The starting design is a 93-residue minibinder against the biotin carboxyl carrier protein of acetyl-CoA carboxylase. It sits with its second strand paired edge to edge with a strand of the target, while a neighbouring stretch near its N-terminus rests against a target helix. All structures and outcomes discussed here come from computation, so treat them as plausible predictions that no experiment has checked.

Target sequence: MVDTKAIKDLIKLLKDNGLTEIEYSDKSTHIKLKREKAPVVASPQAAPAGAGDDHAQQLKMAAKNAATSNNTINAPSVGVFYTAKSPQEPPFVKVGDRVKKGDVVGVIEVMKTFVNVVADRDGVVEKVLVNNEEGVEYGQPLIQIK

Starting binder sequence: GPLPEDDVTLPLPRDGMTLSMRFAKRKVLRVEELMAIGMRVLELSPKGRTLTIRAVPKDKSGAYWYLWVEVTFRDEKGRITRQIMPFEFRRVN

Here is the predicted structure of the unmutated complex.
Amino acid sequence: MVDTKAIKDLIKLLKDNGLTEIEYSDKSTHIKLKREKAPVVASPQAAPAGAGDDHAQQLKMAAKNAATSNNTINAPSVGVFYTAKSPQEPPFVKVGDRVKKGDVVGVIEVMKTFVNVVADRDGVVEKVLVNNEEGVEYGQPLIQIK
Amino acid sequence: GPLPEDDVTLPLPRDGMTLSMRFAKRKVLRVEELMAIGMRVLELSPKGRTLTIRAVPKDKSGAYWYLWVEVTFRDEKGRITRQIMPFEFRRVN
Repeated sequence: MVDTKAIKDLIKLLKDNGLTEIEYSDKSTHIKLKREKAPVVASPQAAPAGAGDDHAQQLKMAAKNAATSNNTINAPSVGVFYTAKSPQEPPFVKVGDRVKKGDVVGVIEVMKTFVNVVADRDGVVEKVLVNNEEGVEYGQPLIQIK
Repeated sequence: GPLPEDDVTLPLPRDGMTLSMRFAKRKVLRVEELMAIGMRVLELSPKGRTLTIRAVPKDKSGAYWYLWVEVTFRDEKGRITRQIMPFEFRRVN
């Protein structure tokens, strides 16, 4: 069965990046698209930005301390951490909440996309280590659980 | 808002994938992994105008792969340029 969305997405990559050919393959899917001429395209230019120097130092020290704890939910991506879906909604979790594996506990925005922060185990939220709208780095401890 | 306008989201492979891209006019001189989420990059291979990426899952239970690379090109005028290329892979229901 042909995956129409995958084909549309590959066509978009081919057009957006000035390609004459794009080929995607995995165990179950093989798609090859060709074109003779490529349009002039503008590519995404947003570079990942770490936190500023002072903020990065604070994050580095917090990560160091949390590494000795071993019981934190960590950032799956660099970006900006959000505690709620929107300013009008309550936080995903607060101190004292019980979470289960798979629960969404936050969101990180990176390059105009959102990545869910999910609990990788059951536990009770002991502390939220990062404020809403703060920049975070990959692997940075976000939520302490017990 | 969730995704920017004109975003591309590829299907999330179970066992790994190969993505090969041939640029019309630009030669790929160098490619560098800046960030990889959910996957382990096994190959970032420039060869002439072609860039080949091979990756496998770090964890097959993941719902999302994100790969950010910086590609250094020689353009048709002979100048060196750099471009950051993001790739997102998400499970398609």

Binder residues Thr18, Ser20, Arg22 and Ala24 form backbone hydrogen bonds along the target segment from Gly18 to Ser25. Alternating with them, the binder's Met17, Leu19, Met21 and Phe23 cover target Leu19, Ile22 and Tyr24. Binder Val8, Leu10 and Pro11 lie on the helix.

Each mutant carries one substitution in the binder and is compared with the template, meaning the best design so far.

## Mutant 1: Gly62 to arginine

Arginine in place of Gly62 is predicted to be tolerated. This loop glycine has no lasting contact with the target, whereas the arginine forms a salt bridge with target Glu133. The binder also shifts, and its Ile84 leaves target Ala47. With no net benefit, the starting design remains the template.

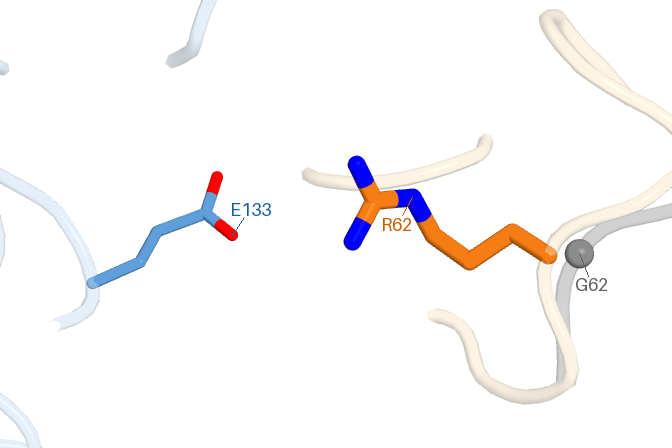
Arginine (orange) in place of Gly62 (gray), with target Glu133 in blue. Each close-up shows one of several predicted models, with close polar atoms joined by dashes; the description keeps to bonds found in a majority of the models.

## Mutant 2: Thr18 to glutamate

Glutamate in place of Thr18 gives a large predicted loss. The threonine pairs its backbone with target Ser25, and the mutant cannot be placed reliably on the target. Glutamate has the same backbone groups, so the likely problem is its side chain, which adds a charge and lacks the β-branching that favors a strand.

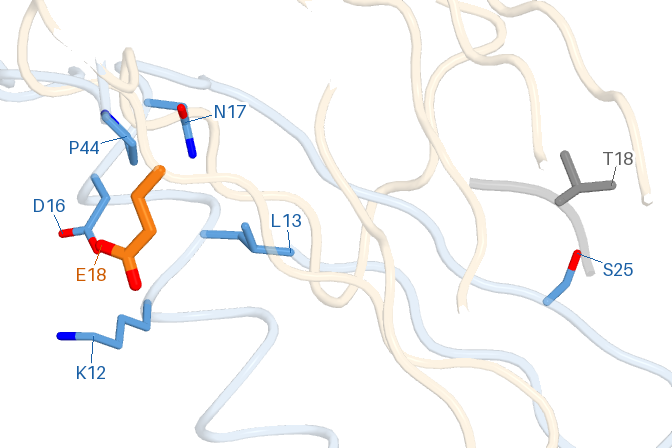
Glutamate in place of Thr18, with target residues including Leu13, Asp16 and Ser25.

## Mutant 3: Gly16 to tryptophan

Tryptophan in place of Gly16 is predicted to diminish binding sharply. The glycine sits in the loop leading into the pairing strand and grazes target Ser25, Asp26 and Lys27. No convincing complex emerges with tryptophan, perhaps because this turn needs glycine's small size or backbone freedom.

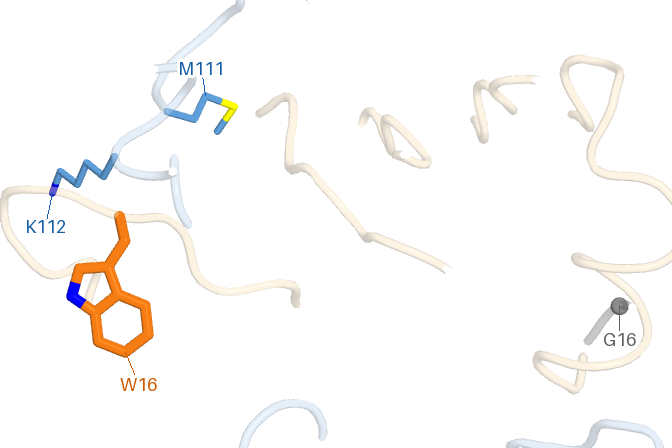
Tryptophan in place of Gly16, with target Met111 and Lys112.

## Mutant 4: Ala24 to tyrosine

Tyrosine in place of Ala24 is predicted to be very damaging. The alanine closes the other end of the pairing with a backbone hydrogen bond to target Gly18. The mutant's position on the target is uncertain, and one plausible reason is that a bulky ring does not fit where the backbones meet.

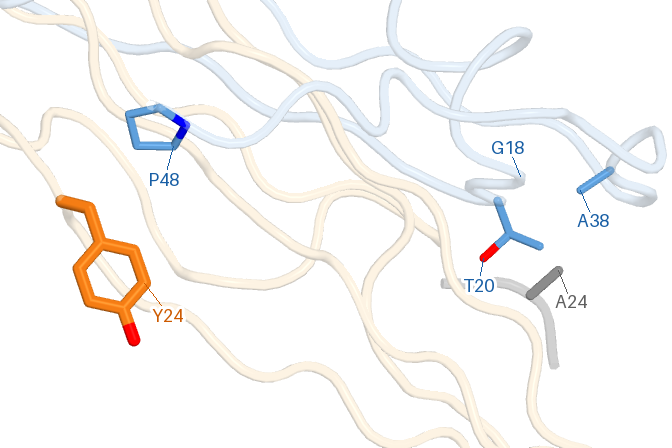
Tyrosine in place of Ala24, with target Gly18, Thr20, Ala38 and Pro48.

## Mutant 5: Ser20 to asparagine

With asparagine in place of Ser20, predicted binding is essentially unchanged. The backbone hydrogen bond to target Glu23 survives, and the new amide adds a hydrogen bond to the same residue. Meanwhile the binder moves and its Ile84 loses target Ala47. A neutral hydrogen bond often earns little when it competes with water, which may apply here. Serine stays.

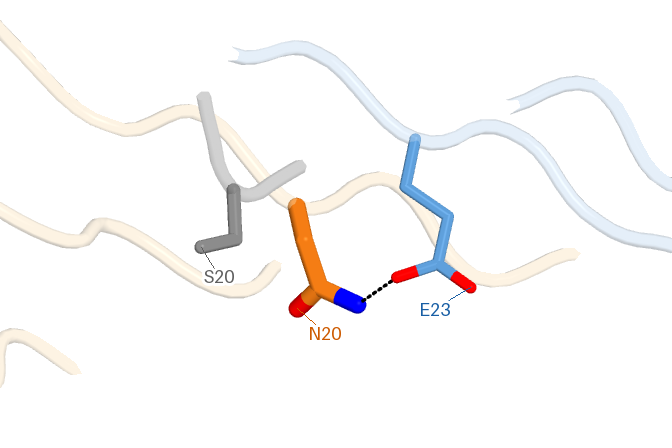
Asparagine in place of Ser20, with target Glu23.

## Mutant 6: Asp6 to proline

Proline in place of Asp6 is predicted to boost binding. The aspartate only brushes target Lys12, and the proline has no steady partner, so the effect looks indirect. As the binder resettles, its Leu10 packs against target Tyr24 and the backbone of its Pro11 hydrogen bonds to that tyrosine. Less favorably, binder Asp7 approaches the like-charged target Asp16, and binder Met85 eases off target Asn17.

Proline restricts the backbone and may hold this loop in a useful shape. This mutant becomes the template.

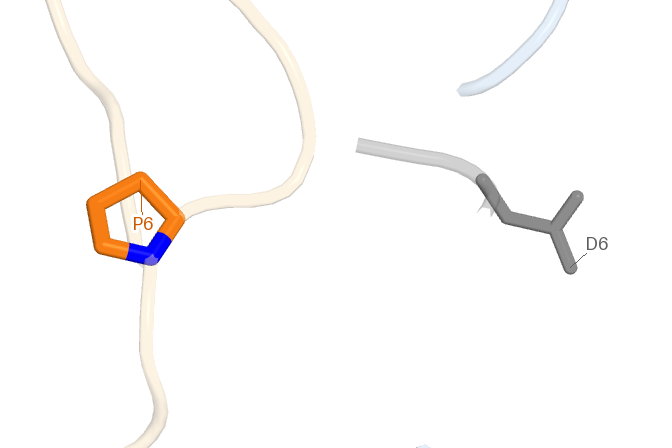
Proline in place of Asp6, with no target residue near enough to show.

## Mutant 7: Thr18 to glutamate

On the Pro6 template, glutamate in place of Thr18 again brings a large predicted loss. The threonine's backbone pairing with target Ser25 gives way to a complex with no dependable arrangement. Seeing this on both backgrounds suggests a problem local to the strand.

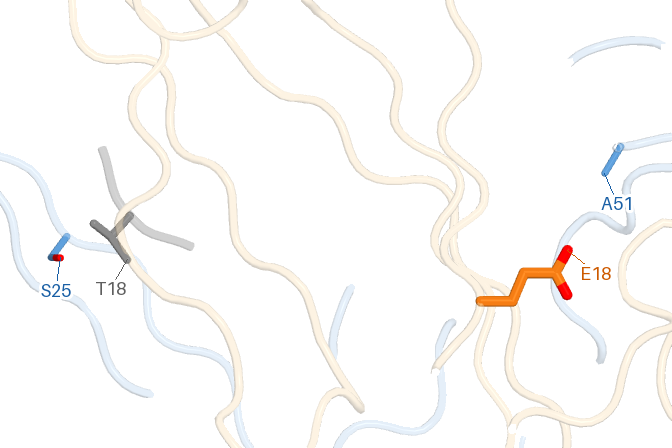
Glutamate in place of Thr18, with target Ser25 and Ala51.

## Mutant 8: Gly62 to arginine

Arginine in place of Gly62 is predicted to be neutral on this template too. The glycine skims target Asn116, while the arginine hydrogen bonds to the backbone of target Gly135. The binder shifts and trades contacts, with its Leu10 moving from target Tyr24 to target Leu13. The arginine's change of partner between backgrounds argues against a specific site for it, and it is not kept.

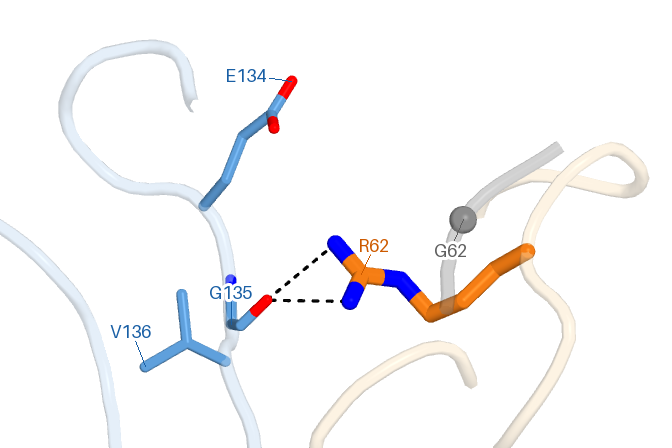
Arginine in place of Gly62, with target Glu134, Gly135 and Val136.

## Mutant 9: Gly62 to threonine

Threonine in place of Gly62 yields neither a predicted gain nor a loss. A faint contact with target Asn116 becomes a faint one with target Thr113 and Phe114. Elsewhere the changes seem to cancel: binder Pro6 gains target Met111, for example, while binder Leu19 loses target Tyr24. The template keeps its glycine.

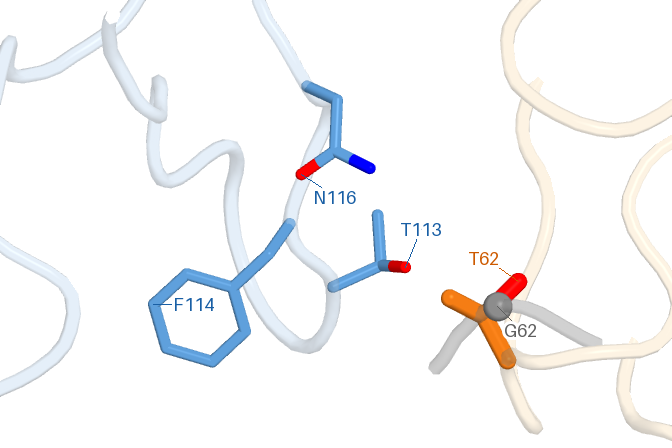
Threonine in place of Gly62, with target Thr113, Phe114 and Asn116.

## Mutant 10: Met35 to isoleucine

Isoleucine in place of Met35 is predicted to be highly damaging. The methionine, on the third strand, only just reaches target Ser77, yet the mutant has no well-defined binding mode. So light a contact does not explain the result. A rigid, branched side chain may fit the binder's own packing less well.

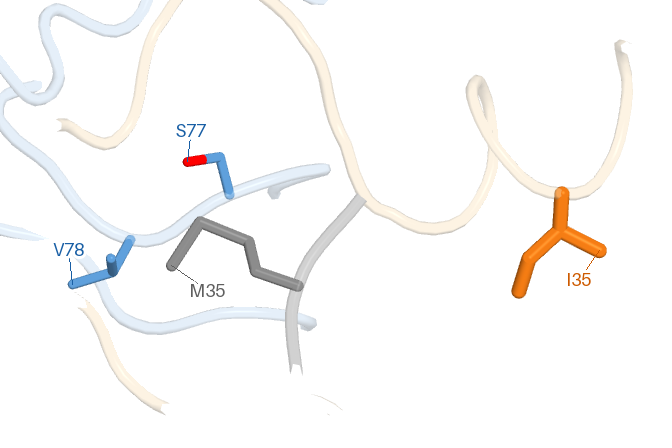
Isoleucine in place of Met35, with target Ser77 and Val78.

## Mutant 11: Gly16 to alanine

Alanine in place of Gly16 causes a steep predicted loss. Where glycine lightly touches target Ser25 through Lys27, one added methyl group leaves the docking uncertain. Since alanine and tryptophan both fare badly, the loop probably needs a conformation or a close approach that suits glycine.

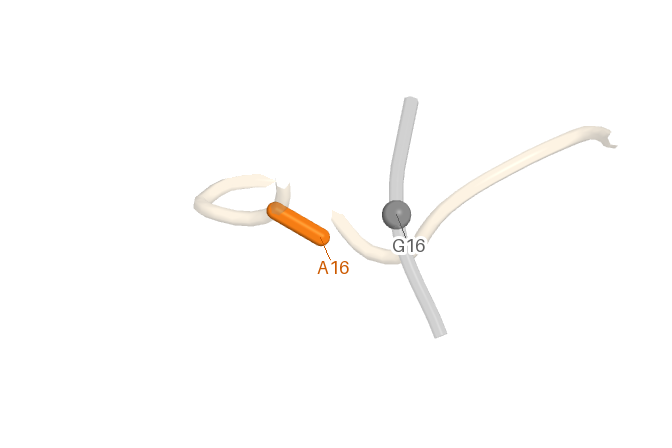
Alanine in place of Gly16, with no target residue near enough to show.

## Mutant 12: Phe23 to tyrosine

Tyrosine in place of Phe23 is predicted to diminish binding greatly. The phenylalanine lies against target Leu19, and the mutant finds no reliable fit. The only addition is a hydroxyl, which may be crowded or left without a hydrogen bond partner in this nonpolar spot.

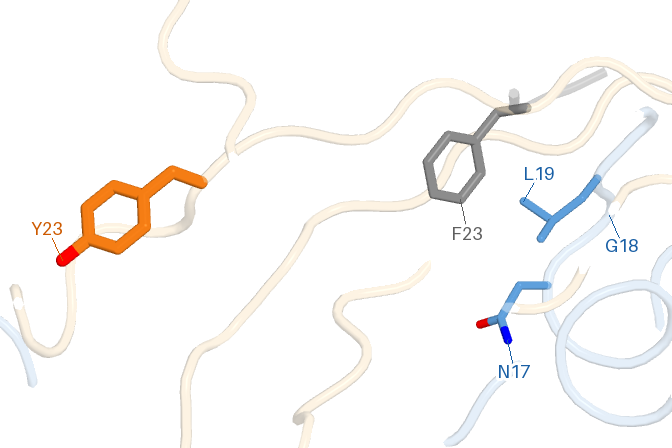
Tyrosine in place of Phe23, with target Asn17, Gly18 and Leu19.

## Mutant 13: Glu32 to aspartate

Aspartate in place of Glu32 produces a large predicted loss. This third-strand glutamate has no persistent target partner, so contacts do not explain why the complex becomes ill-defined. Aspartate keeps the charge but is a poorer strand former, which could unsettle the binder's sheet.

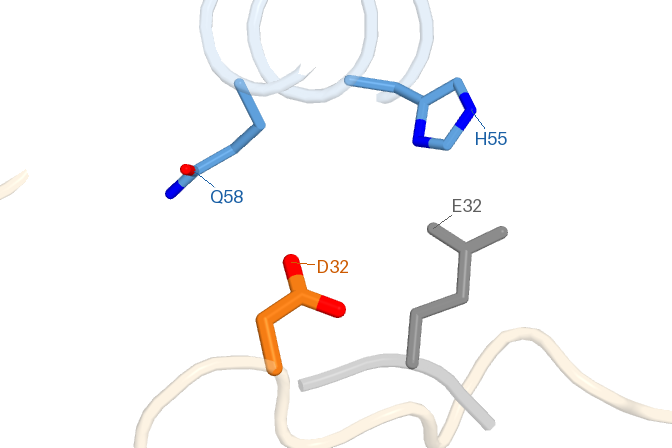
Aspartate in place of Glu32, with target His55 and Gln58.

## Mutant 14: Met85 to glutamine

Glutamine in place of Met85 is predicted to be severely damaging. The methionine, on the seventh strand, makes glancing contact with target Leu13 and Asn17, and the mutant cannot be positioned with confidence. The side chains are similar in length, so the loss of nonpolar character is the likelier cause.

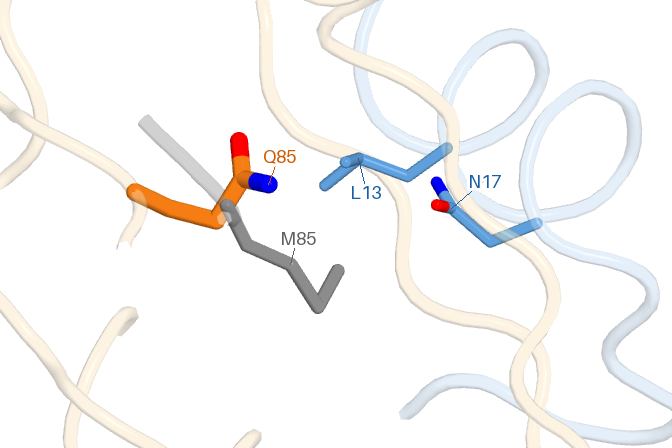
Glutamine in place of Met85, with target Leu13 and Asn17.

## Mutant 15: Phe87 to leucine

Leucine in place of Phe87 is predicted to diminish binding, though less drastically. Both side chains rest on target Leu13, but the binder shifts: its Leu10 loses target Tyr24 while its Met85 regains target Asn17. Leucine may fill the space beside the helix less completely than the ring does. Phenylalanine stays.

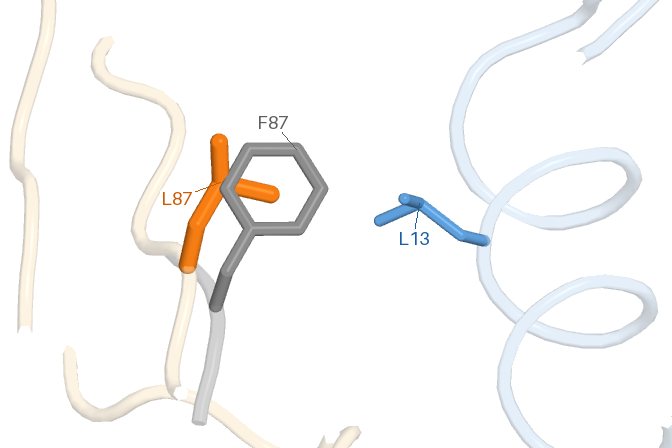
Leucine in place of Phe87, with target Leu13.

## Mutant 16: Glu5 to aspartate

Aspartate in place of Glu5 is predicted to be tolerated, without a gain. Either loop residue merely grazes target Met111, and the other contacts hold. Side-chain length seems to matter little here, and the template is unchanged.

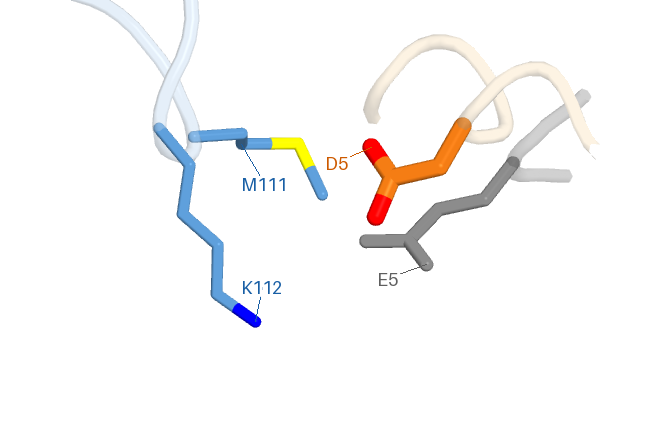
Aspartate in place of Glu5, with target Met111 and Lys112.

## Mutant 17: Lys25 to leucine

With leucine in place of Lys25, the predicted loss is large. The lysine sits in the loop just past the pairing strand and has no stable target contact, yet the mutant lacks a credible docked position. The contacts offer no explanation, although the loop itself may prefer a polar residue.

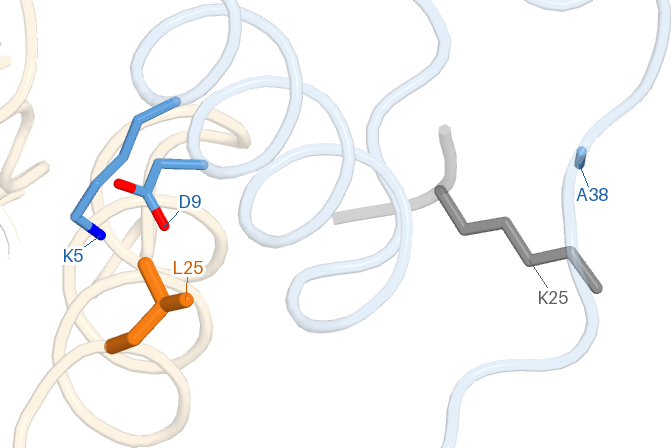
Leucine in place of Lys25, with target Lys5, Asp9 and Ala38.

## Mutant 18: Ser20 to arginine

Arginine in place of Ser20 is predicted to be advantageous. It preserves the backbone hydrogen bond to target Glu23 and adds a salt bridge to that residue's carboxylate. Binder Pro6 and Arg22 gain packing on target Met111 and Glu21, respectively. Binder Leu10 moves from target Tyr24 to target Leu13, which binder Phe87 releases.

Asparagine reaches the same glutamate on the earlier template without benefit, so the positive charge, perhaps helped by the longer reach, probably makes the difference. This mutant becomes the template, carrying Pro6 and Arg20.

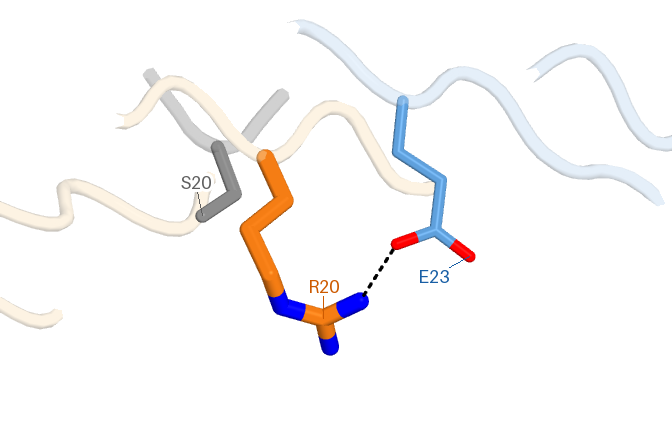
Arginine in place of Ser20, with target Glu23.

## Mutant 19: Asp15 to glutamine

Glutamine in place of Asp15 is predicted to diminish binding substantially. The aspartate forms a salt bridge with target Lys27, which the neutral glutamine hardly touches. The binder shifts, gaining a contact on target Tyr24 but losing others on target Leu59, Met111 and Lys112. The charge pair likely anchors the loop ahead of the pairing strand, and aspartate is retained.

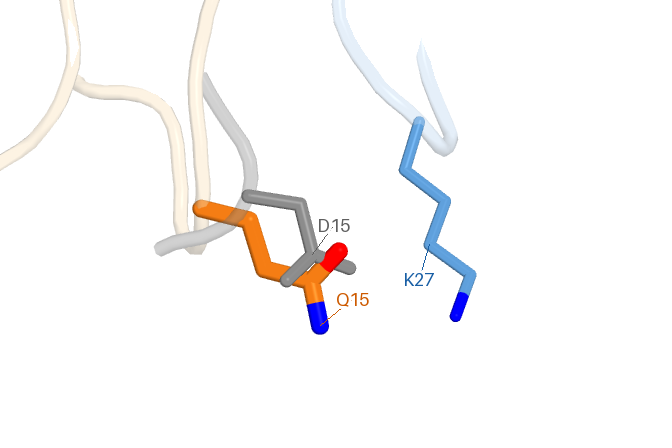
Glutamine in place of Asp15, with target Lys27.

## The best design and what the target wants

The best design is mutant 18, with proline in place of Asp6 and arginine in place of Ser20. Together they give a large predicted gain over the start.

Final binder sequence: GPLPEPDVTLPLPRDGMTLRMRFAKRKVLRVEELMAIGMRVLELSPKGRTLTIRAVPKDKSGAYWYLWVEVTFRDEKGRITRQIMPFEFRRVN

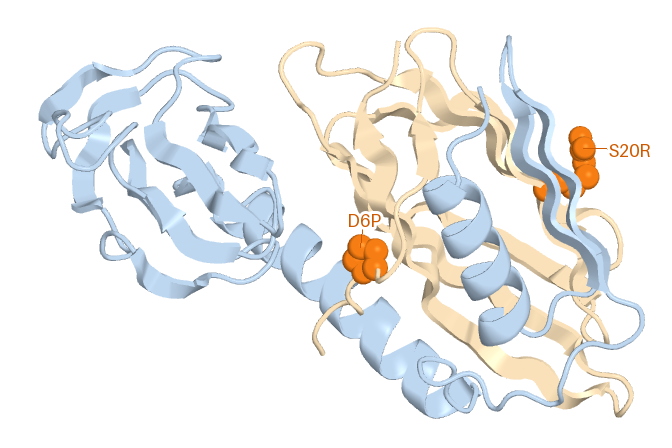
The whole final complex, with the target in pale blue, the binder in pale orange, and binder Pro6 and Arg20 as orange spheres.

The predictions favor a binder that pairs its residues 18 to 24 with the target's Gly18 to Ser25. One face of that strand should be nonpolar, with binder Met17, Leu19, Met21 and Phe23 covering target Leu19, Ile22 and Tyr24, while binder Val8, Leu10 and Pro11 continue the packing onto the helix. Around this core they favor complementary charges: arginine at binder position 20 for target Glu23, and aspartate at 15 for target Lys27. Proline at 6, glycine at 16 and threonine at 18 are also preferred, probably for the backbone shapes they support.

The modelled losses argue against adding a side chain at binder position 16, glutamate at 18, a hydroxyl on the ring at 23, a bulky ring at 24, a polar amide at 85 or a smaller side chain at 87. Binder Lys25, Glu32 and Met35 are best left alone despite having little contact when substituted. Positions 5 and 62 accept the substitutions tried, but offer no predicted gain even when a new contact forms.